The target was the addiction module toxin RelE from Gammaproteobacteria.

Target sequence: MRVISKKPIREFWERHPEGRPVLEEWFRKVSRLAAVSFPELRQVFRSADYVDGYTLFDVGGNKYRIATVIHYDRQRLYVREVMTHAEYDRNAWRRK

Starting binder sequence: GYKMTEEEQFLEEGYKIDKYDEFLAKILQEIKKAAQKKDYKTIREKTLELIKEMRKFRKKFGLKAEGIVADDIAFLRKVLGEELFRKYYLANQ

Co-folded model of the target and the binder:
């Protein structure tokens, strides 16, 4: 899928350098993914969740969350927010 | 300190472009759903909205918007087919 964009991911790991390896691996894995539905995506990302039109990824175990919007027909993934677990619990990402 | 560096301003603009890209993509998904249902009123209304928002996006971001808009137009044409694309998109340029 085409990730729109790498910027929020890079900016996040610049603030959280310990997360860079797992976030880079997530980016590579998603960029190569050709899933055509959420069930297919979940076969690769077993902890992924679908909430209110958002696809939520767990990255680095329970350390990071990435909220996305995915259009499978266009193979586009829109990054809404890259967060620590604590930031995710505050639901700040839904307003963007 | 100083408000925003050139690097920070460049990154901020990138977020705004990404948000506009997603917004236009949402309108396209609505048009696709309307086309599947043969809801011509919604096709017409949402295609006009798309045209208006594409013009705003082009005005605000110039060349960075042009590639995104071109991809969106190609997808719209695929979704509507030639007849409806001519009727609802080309006719309103």
């Amino acid at each position: 899928m085409r990730v729109i964009s790498k910027k929020p991911i890079r900016e996040f790991w610049e603030r959280h350098p310990e997360g860079r390896p797992v976030l880079e691996e997530w980016f590579r894995k998603v960029s190569r993914l050709a899933a055509v539905s959420f069930p297919e995506l979940r076969q690769v990302f077993r902890s992924a969740d679908y909430v209110d039109g958002y696809t939520l990824f767990d990255v680095g175990g329970n350390k990071y969350r990435i909220a996305t919007v995915i259009h499978y027909d266009r193979q586009r993934l829109y990054v809404r927010e890259v967060m620590t677990h604590a930031e995710y619990d505050r639901n700040a990402w839904r307003r963007k | 300190g100083y408000k925003m560096t050139e690097e920070e301003q460049f990154l901020e603009e990138g977020y705004k472009i990404d948000k506009y890209d997603e917004f236009l993509a949402k309108i396209l998904q609505e048009i696709k759903k309307a086309a599947q249902k043969k809801d011509y009123k919604t096709i017409r209304e949402k295609t006009l909205e798309l045209i208006k928002e594409m013009r705003k996006f082009r005005k605000k971001f110039g060349l960075k918007a042009e590639g995104i808009v071109a991809d969106d137009i190609a997808f719209l044409r695929k979704v509507l087919g030639e007849e409806l694309f001519r009727k609802y998109y080309l006719a309103n340029q």

All structures and binding effects described here were predicted by computation, and none is an experimental finding.

## Variant 1: K19E/K64L/D72S

The predicted interaction between the target and the K19E/K64L/D72S variant suffered severely, and no reliable binding mode emerged. In the starting binder, Asp72 on helix 4 formed a salt bridge with target Arg74, which a neutral serine could not reproduce. Binder Lys19 and Lys64 had no stable target contacts. The lost charge pair was a plausible cause, although the three replacements were not separated.

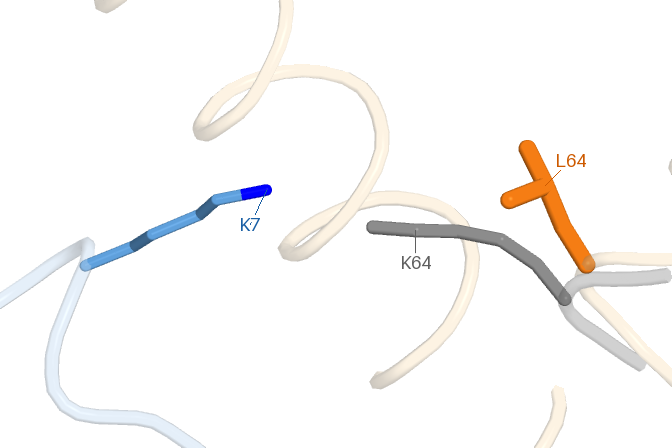
K64L near target Lys7, with the old side chain in gray, the new one in orange and the target in blue. Throughout, dashed lines are the polar contacts of just the one model drawn; a bond that most other predictions lack is treated as absent in the text.

## Variant 2: Q29R

Modelled engagement of the target by the Q29R variant waned sharply. Gln29, on binder helix 2, had rested against target His71 and hydrogen-bonded to Asp73. With arginine, the complex could not be modelled with confidence, so the contacts did not reveal why it fared poorly in this background.

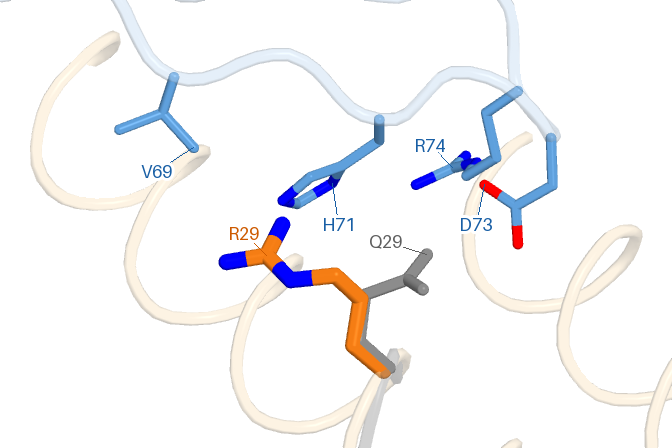
Q29R with target Val69, His71, Asp73 and Arg74.

## Variant 3: F75M

The computed outcome for F75M was strongly negative for binding, leaving no well-defined complex. Phe75, on binder helix 4, had lain against target Arg74. An aromatic ring offers arginine a flat, electron-rich face, which the flexible methionine probably could not imitate.

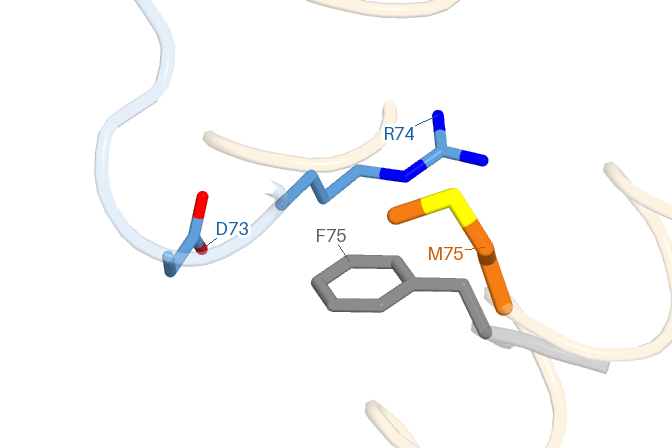
F75M with target Asp73 and Arg74.

## Variant 4: K19W

For the K19W variant, predicted affinity fell far below that of the starting design, and the binder's placement became uncertain. Lys19, on binder helix 2, had made no lasting contact with the target, so no lost interaction accounted for the result. The starting design remained the best so far.

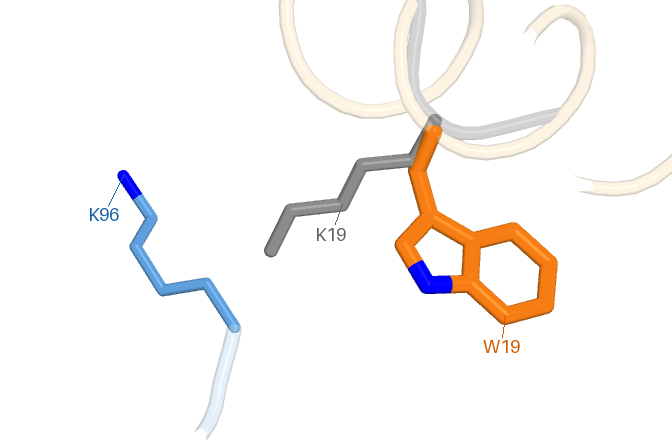
K19W near target Lys96.

## Variant 5: A25D/E45K/F75W

The predicted interaction between the target and the A25D/E45K/F75W variant benefited. Ala25, on binder helix 2, had merely packed against target Tyr78. Aspartate formed a salt bridge with target Arg74 and hydrogen bonds with His71 and Tyr78, a good match for this basic, polar patch. Binder Trp75 preserved the aromatic contact with Arg74 and added a hydrogen bond to the backbone of target Asp73. Position 45, on helix 3, had no stable contact before or after.

Elsewhere, binder Asp18 gained a salt bridge with target Arg2, and binder Tyr15 shifted from target Pro8 and Glu11 to Ser5. No single replacement could be credited, and all three were carried forward.

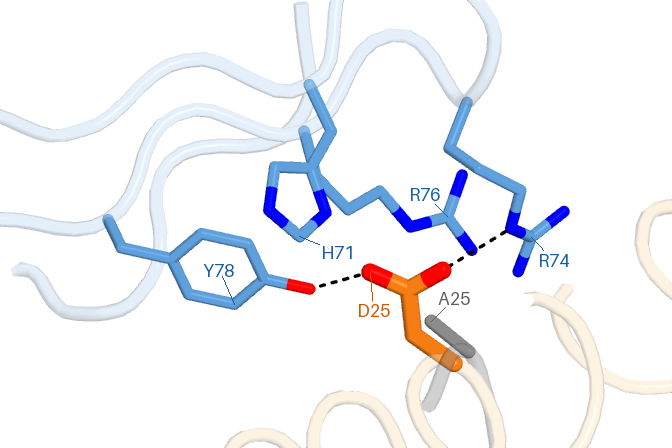
A25D with target His71, Arg74, Arg76 and Tyr78.

## Variant 6: E22F

Modelled engagement by the E22F variant was much weaker than for the best design so far, with no dependable binding mode. Glu22, on binder helix 2, had packed against target Tyr78 and paired with Arg80. Phenylalanine removed the charge and added a rigid ring, and either change might have disturbed this site.

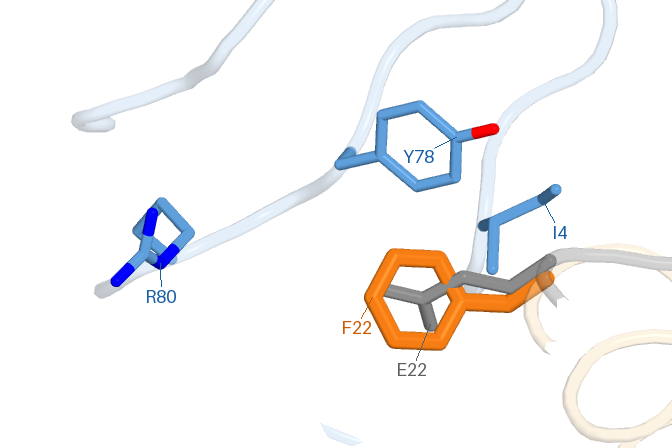
E22F with target Ile4, Tyr78 and Arg80.

## Variant 7: Q29D/D72Q/W75Y

The computed outcome for Q29D/D72Q/W75Y was negative for binding. Binder Asp29 lost the glutamine's hydrogen bond to target Asp73, a residue of like charge. Binder Asp72 had been bridging target Arg74 and Arg76, whereas neutral Gln72 only grazed Arg74. Binder Tyr75 still packed against Arg74 and hydrogen-bonded to Asp73, so the losses at 29 and 72 seemed the likelier causes.

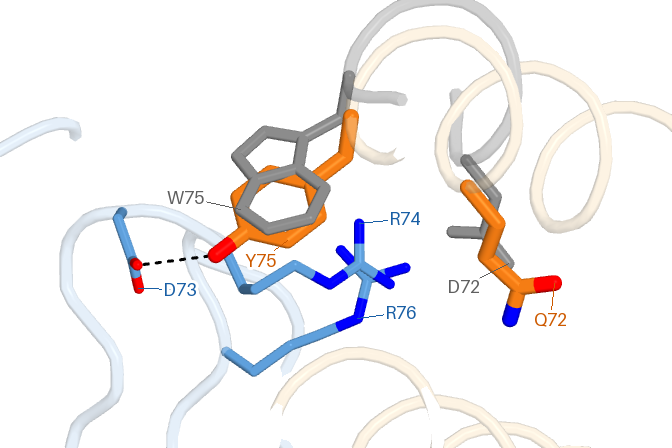
W75Y and D72Q with target Asp73, Arg74 and Arg76.

## Variant 8: E22Y

For the E22Y variant, predicted affinity dropped steeply, and the complex was again poorly defined. Despite its hydroxyl, tyrosine could not reproduce the salt bridge from binder Glu22 to target Arg80. Together with E22F, this suggested that the site beside target Tyr78 was unsuited to a neutral aromatic ring.

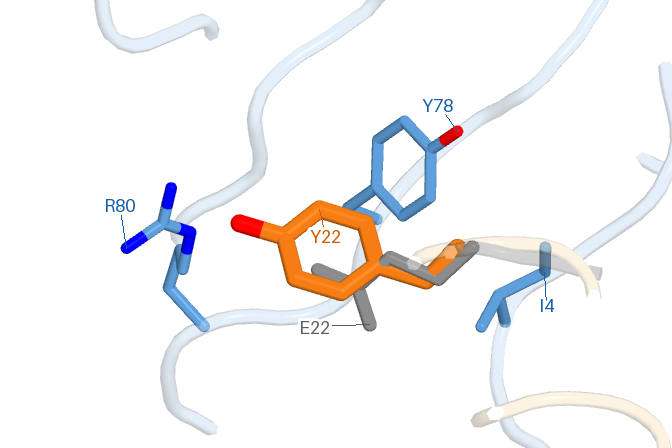
E22Y with target Ile4, Tyr78 and Arg80.

## Variant 9: E6F

The modelled interaction between the target and the E6F variant improved. Glu6, on binder helix 1, had no stable contact, but phenylalanine settled against target Trp13, Glu24, Phe27 and Arg28. The ring probably suited this aromatic patch, where a glutamate would have been costly to bury and repelled by Glu24.

Its neighbors joined in: binder Gln9 reached target Lys6, and binder Phe10 reached Lys6 and Ile9. Meanwhile, binder Leu11 lost its packing against target Arg10, and some binder contacts with target Ser5 disappeared. E6F was carried forward.

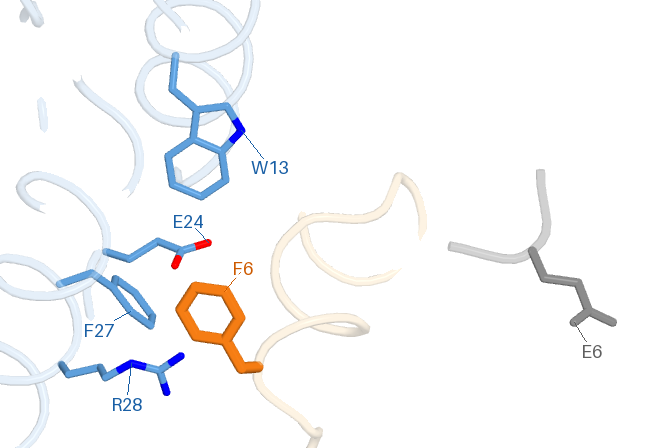
E6F with target Trp13, Glu24, Phe27 and Arg28.

## Variant 10: D18S

Predicted engagement of the target by the D18S variant declined drastically, and no reliable arrangement was found. Asp18, on binder helix 2, had formed salt bridges with target Arg2 and Lys6, packed against Ser5 and hydrogen-bonded to the Lys6 backbone. A short, uncharged serine presumably could not hold this network together.

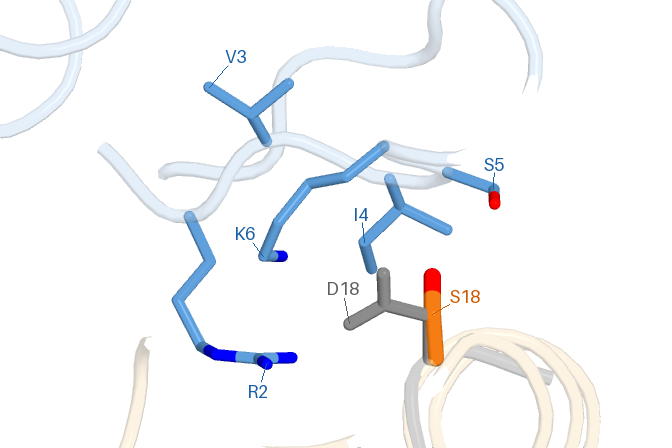
D18S with target Arg2, Val3, Ile4, Ser5 and Lys6.

## Variant 11: E12V/D25P/K32E

The computed outcome for E12V/D25P/K32E was strongly negative for binding, with the binder's position unresolved. All three replacements lay in binder helix 2. Glu12 had only brushed target Lys7, but Asp25 had engaged target His71, Arg74 and Tyr78, and Lys32 had paired with target Asp73. Proline removed a carboxylate and may have distorted the helix, while Glu32 would have turned attraction into repulsion. Either could have been responsible.

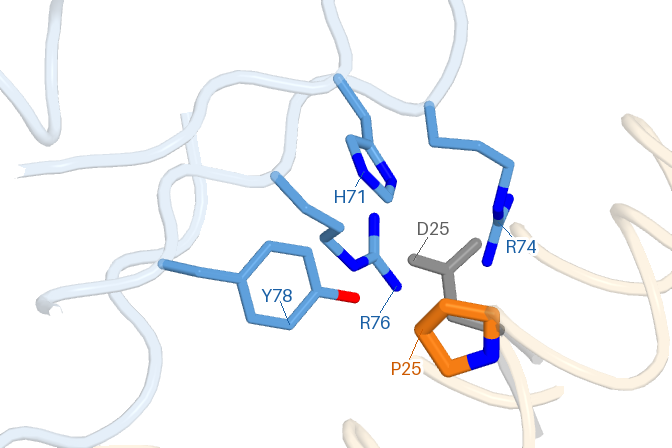
D25P with target His71, Arg74, Arg76 and Tyr78.

## Variant 12: Y15R

For the Y15R variant, expected affinity fell far below that of the best design so far, and no convincing complex formed. Tyr15, on binder helix 2, had packed against target Lys6, Lys7 and Arg10 and hydrogen-bonded to Arg10. Arginine probably fitted badly because it removed the ring and brought a positive charge into an already basic cluster.

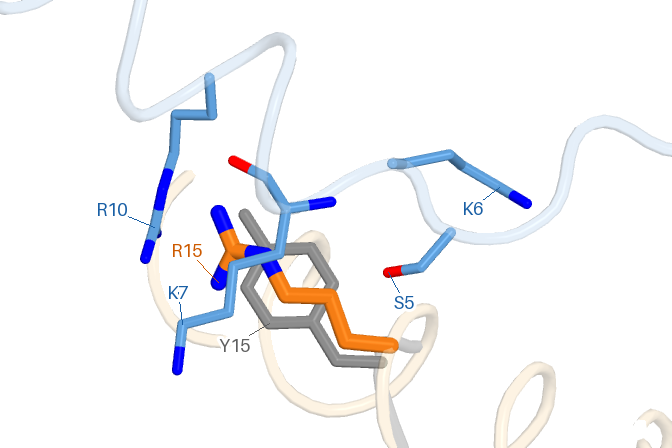
Y15R with target Ser5, Lys6, Lys7 and Arg10.

## Variant 13: F6I/Y15F/W75Y

The predicted interaction between the target and the F6I/Y15F/W75Y variant suffered greatly. Binder Ile6 made no stable contact with the aromatic patch, and binder Gln9 and Phe10 lost their packing around target Lys6 and Ile9. Binder Phe15 touched target Ser5 and Lys7 but not Lys6 or Arg10, while binder Tyr75 retained contact with target Asp73 and Arg74. New contacts, including a salt bridge from binder Glu12 to target Lys7, did not compensate. The disengagement of helix 1 pointed to F6I, without isolating it.

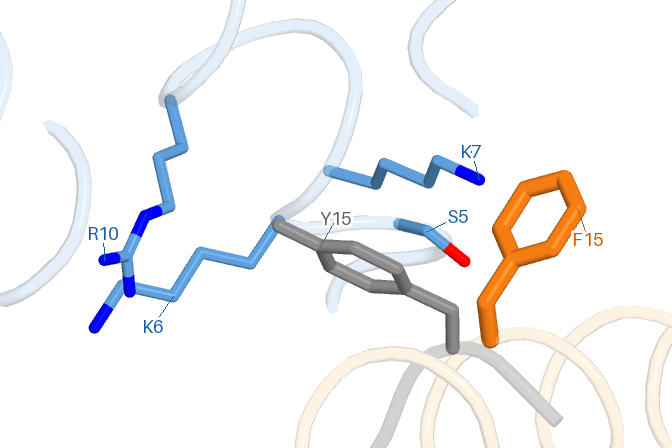
Y15F with target Ser5, Lys6, Lys7 and Arg10.

## Variant 14: Y15F

Modelled engagement of the target by the Y15F variant intensified. Binder Phe15 kept the tyrosine's packing against target Lys6, Lys7 and Arg10. The hydrogen bond to Arg10 vanished, but binder Glu12 gained a salt bridge with that residue, perhaps because removing the hydroxyl freed it for a charged partner. Y15F alone therefore did not explain the preceding result, and it was carried forward.

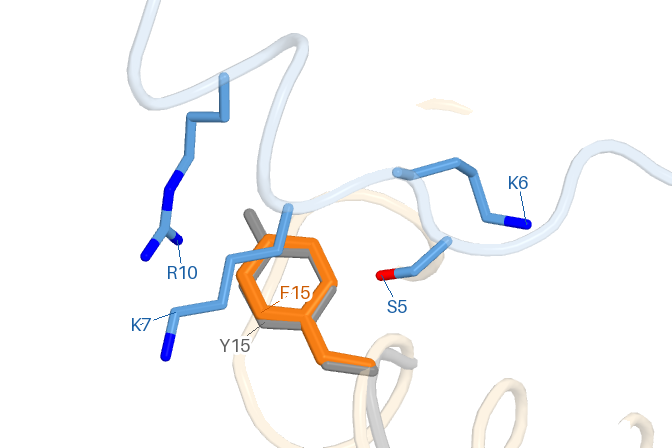
Y15F beside target Ser5, Lys6, Lys7 and Arg10.

## Variant 15: L11S/Q29R/E66A

The computed outcome for L11S/Q29R/E66A was positive for binding. Binder Arg29 exchanged the glutamine's hydrogen bond to target Asp73 for packing against His71 and Arg74. Binder position 11, in a loop, only grazed target Arg10 with either side chain, and position 66, on helix 4, had no stable contact. Binder Gln9 gained contact with target Phe27 and binder Leu28 with Arg74, while binder Asp25 lost its hydrogen bond to His71.

Q29R alone had fared very poorly in the starting design, so its effect apparently depended on the surrounding sequence. The three replacements were carried forward without individual credit.

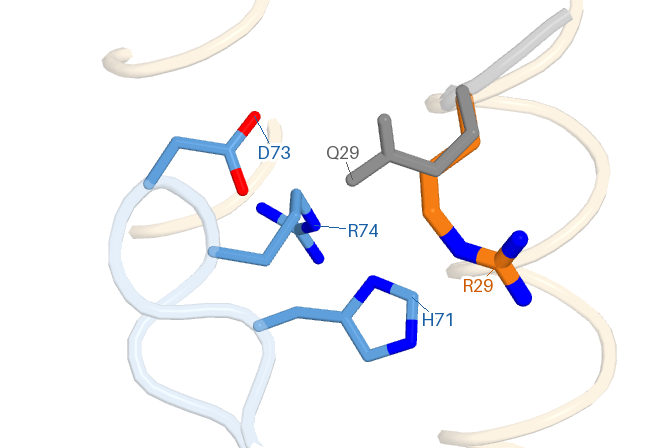
Q29R with target His71, Asp73 and Arg74.

## Variant 16: F6I/D72H/W75Y

For the F6I/D72H/W75Y variant, predicted affinity fell relative to the best design so far. Binder Ile6 reached only target Phe27, losing Trp13 and Glu24. Binder His72 offered a hydrogen bond to target Arg74 in place of salt bridges with Arg74 and Arg76. Binder Tyr75 kept contacts broadly like tryptophan's, though binder Leu28 lost touch with Arg74. Reduced aromatic packing and the missing charge probably both contributed.

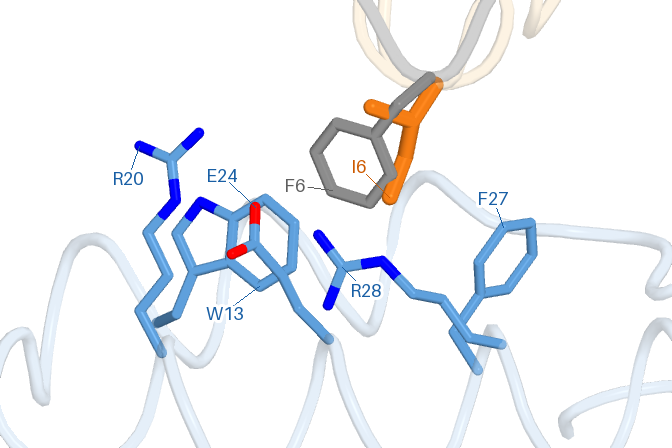
F6I with target Trp13, Arg20, Glu24, Phe27 and Arg28.

## Variant 17: E12D/D18E/D25G

The predicted interaction between the target and the E12D/D18E/D25G variant suffered. Binder Asp12 preserved the salt bridge with target Arg10. The longer binder Glu18 still paired with target Lys6 and hydrogen-bonded to the nearby backbone, but both it and binder Asp21 lost their salt bridges to target Arg2. Binder Gly25 gave up the salt bridge with target Arg74 and the hydrogen bond to Tyr78, and may have loosened the helix. Which loss mattered most remained unresolved.

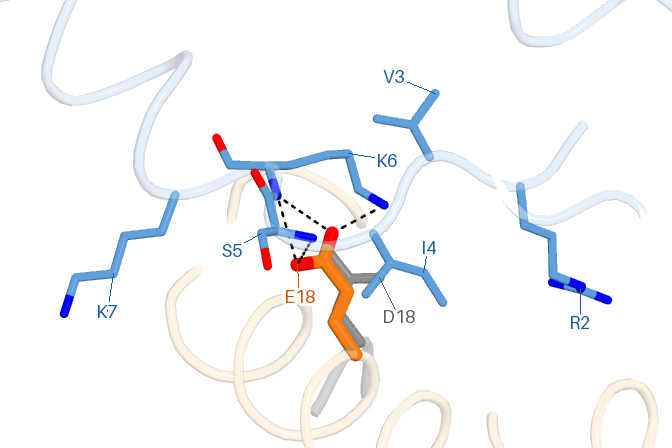
D18E with target Arg2, Ile4, Ser5, Lys6 and Lys7.

## What the target favored

The best design overall was variant 15, which combined E6F/L11S/Y15F/A25D/Q29R/E45K/E66A/F75W. It had a confidently modelled interface and was predicted to bind far better than the starting design.

Final binder sequence: GYKMTFEEQFSEEGFKIDKYDEFLDKILREIKKAAQKKDYKTIRKKTLELIKEMRKFRKKFGLKAAGIVADDIAWLRKVLGEELFRKYYLANQ

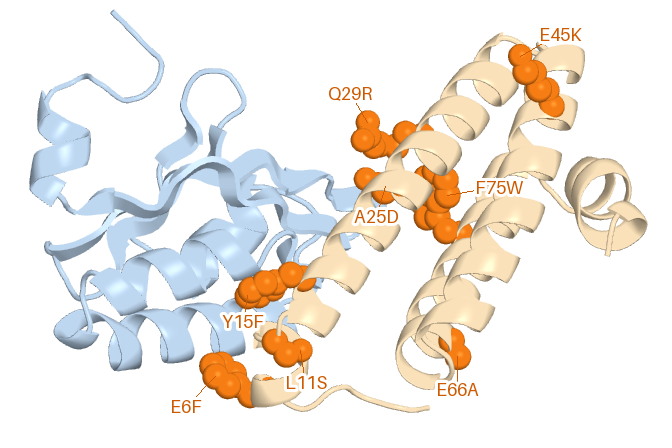
The final complex, with the target in pale blue, the binder in pale orange and side chains that differ from the start as orange spheres.

The predictions favored acidic side chains facing the target's basic surface. Binder Asp18 paired with target Arg2 and Lys6, Asp21 with Arg2 and Arg76, Asp25 with Arg74, Asp72 with Arg74 and Arg76, and Glu12 with Arg10. Binder Glu22 was preferred to aromatic rings beside target Tyr78, and binder Lys32 supplied the opposite charge for target Asp73.

They also favored aromatic rings at three sites. Binder Phe6, supported by Phe10, covered the patch around target Trp13 and Phe27. Binder Phe15 lay against target Lys6, Lys7 and Arg10, where it did better than tyrosine. Binder Trp75 packed against target Arg74 while hydrogen-bonding to the Asp73 backbone.

The changes to avoid, on evidence from single replacements, were serine at binder position 18, phenylalanine or tyrosine at 22, arginine at 15, methionine at 75 and, for unclear reasons, tryptophan at 19. Combined replacements argued less directly against isoleucine at 6, proline or glycine at 25, glutamate at 32 and loss of the charge at 72. Arginine at 29 depended on its context. Overall, the predictions favored a binder that met the target's arginines and lysines with well-placed carboxylates and rings, and covered its aromatic patch with phenylalanine.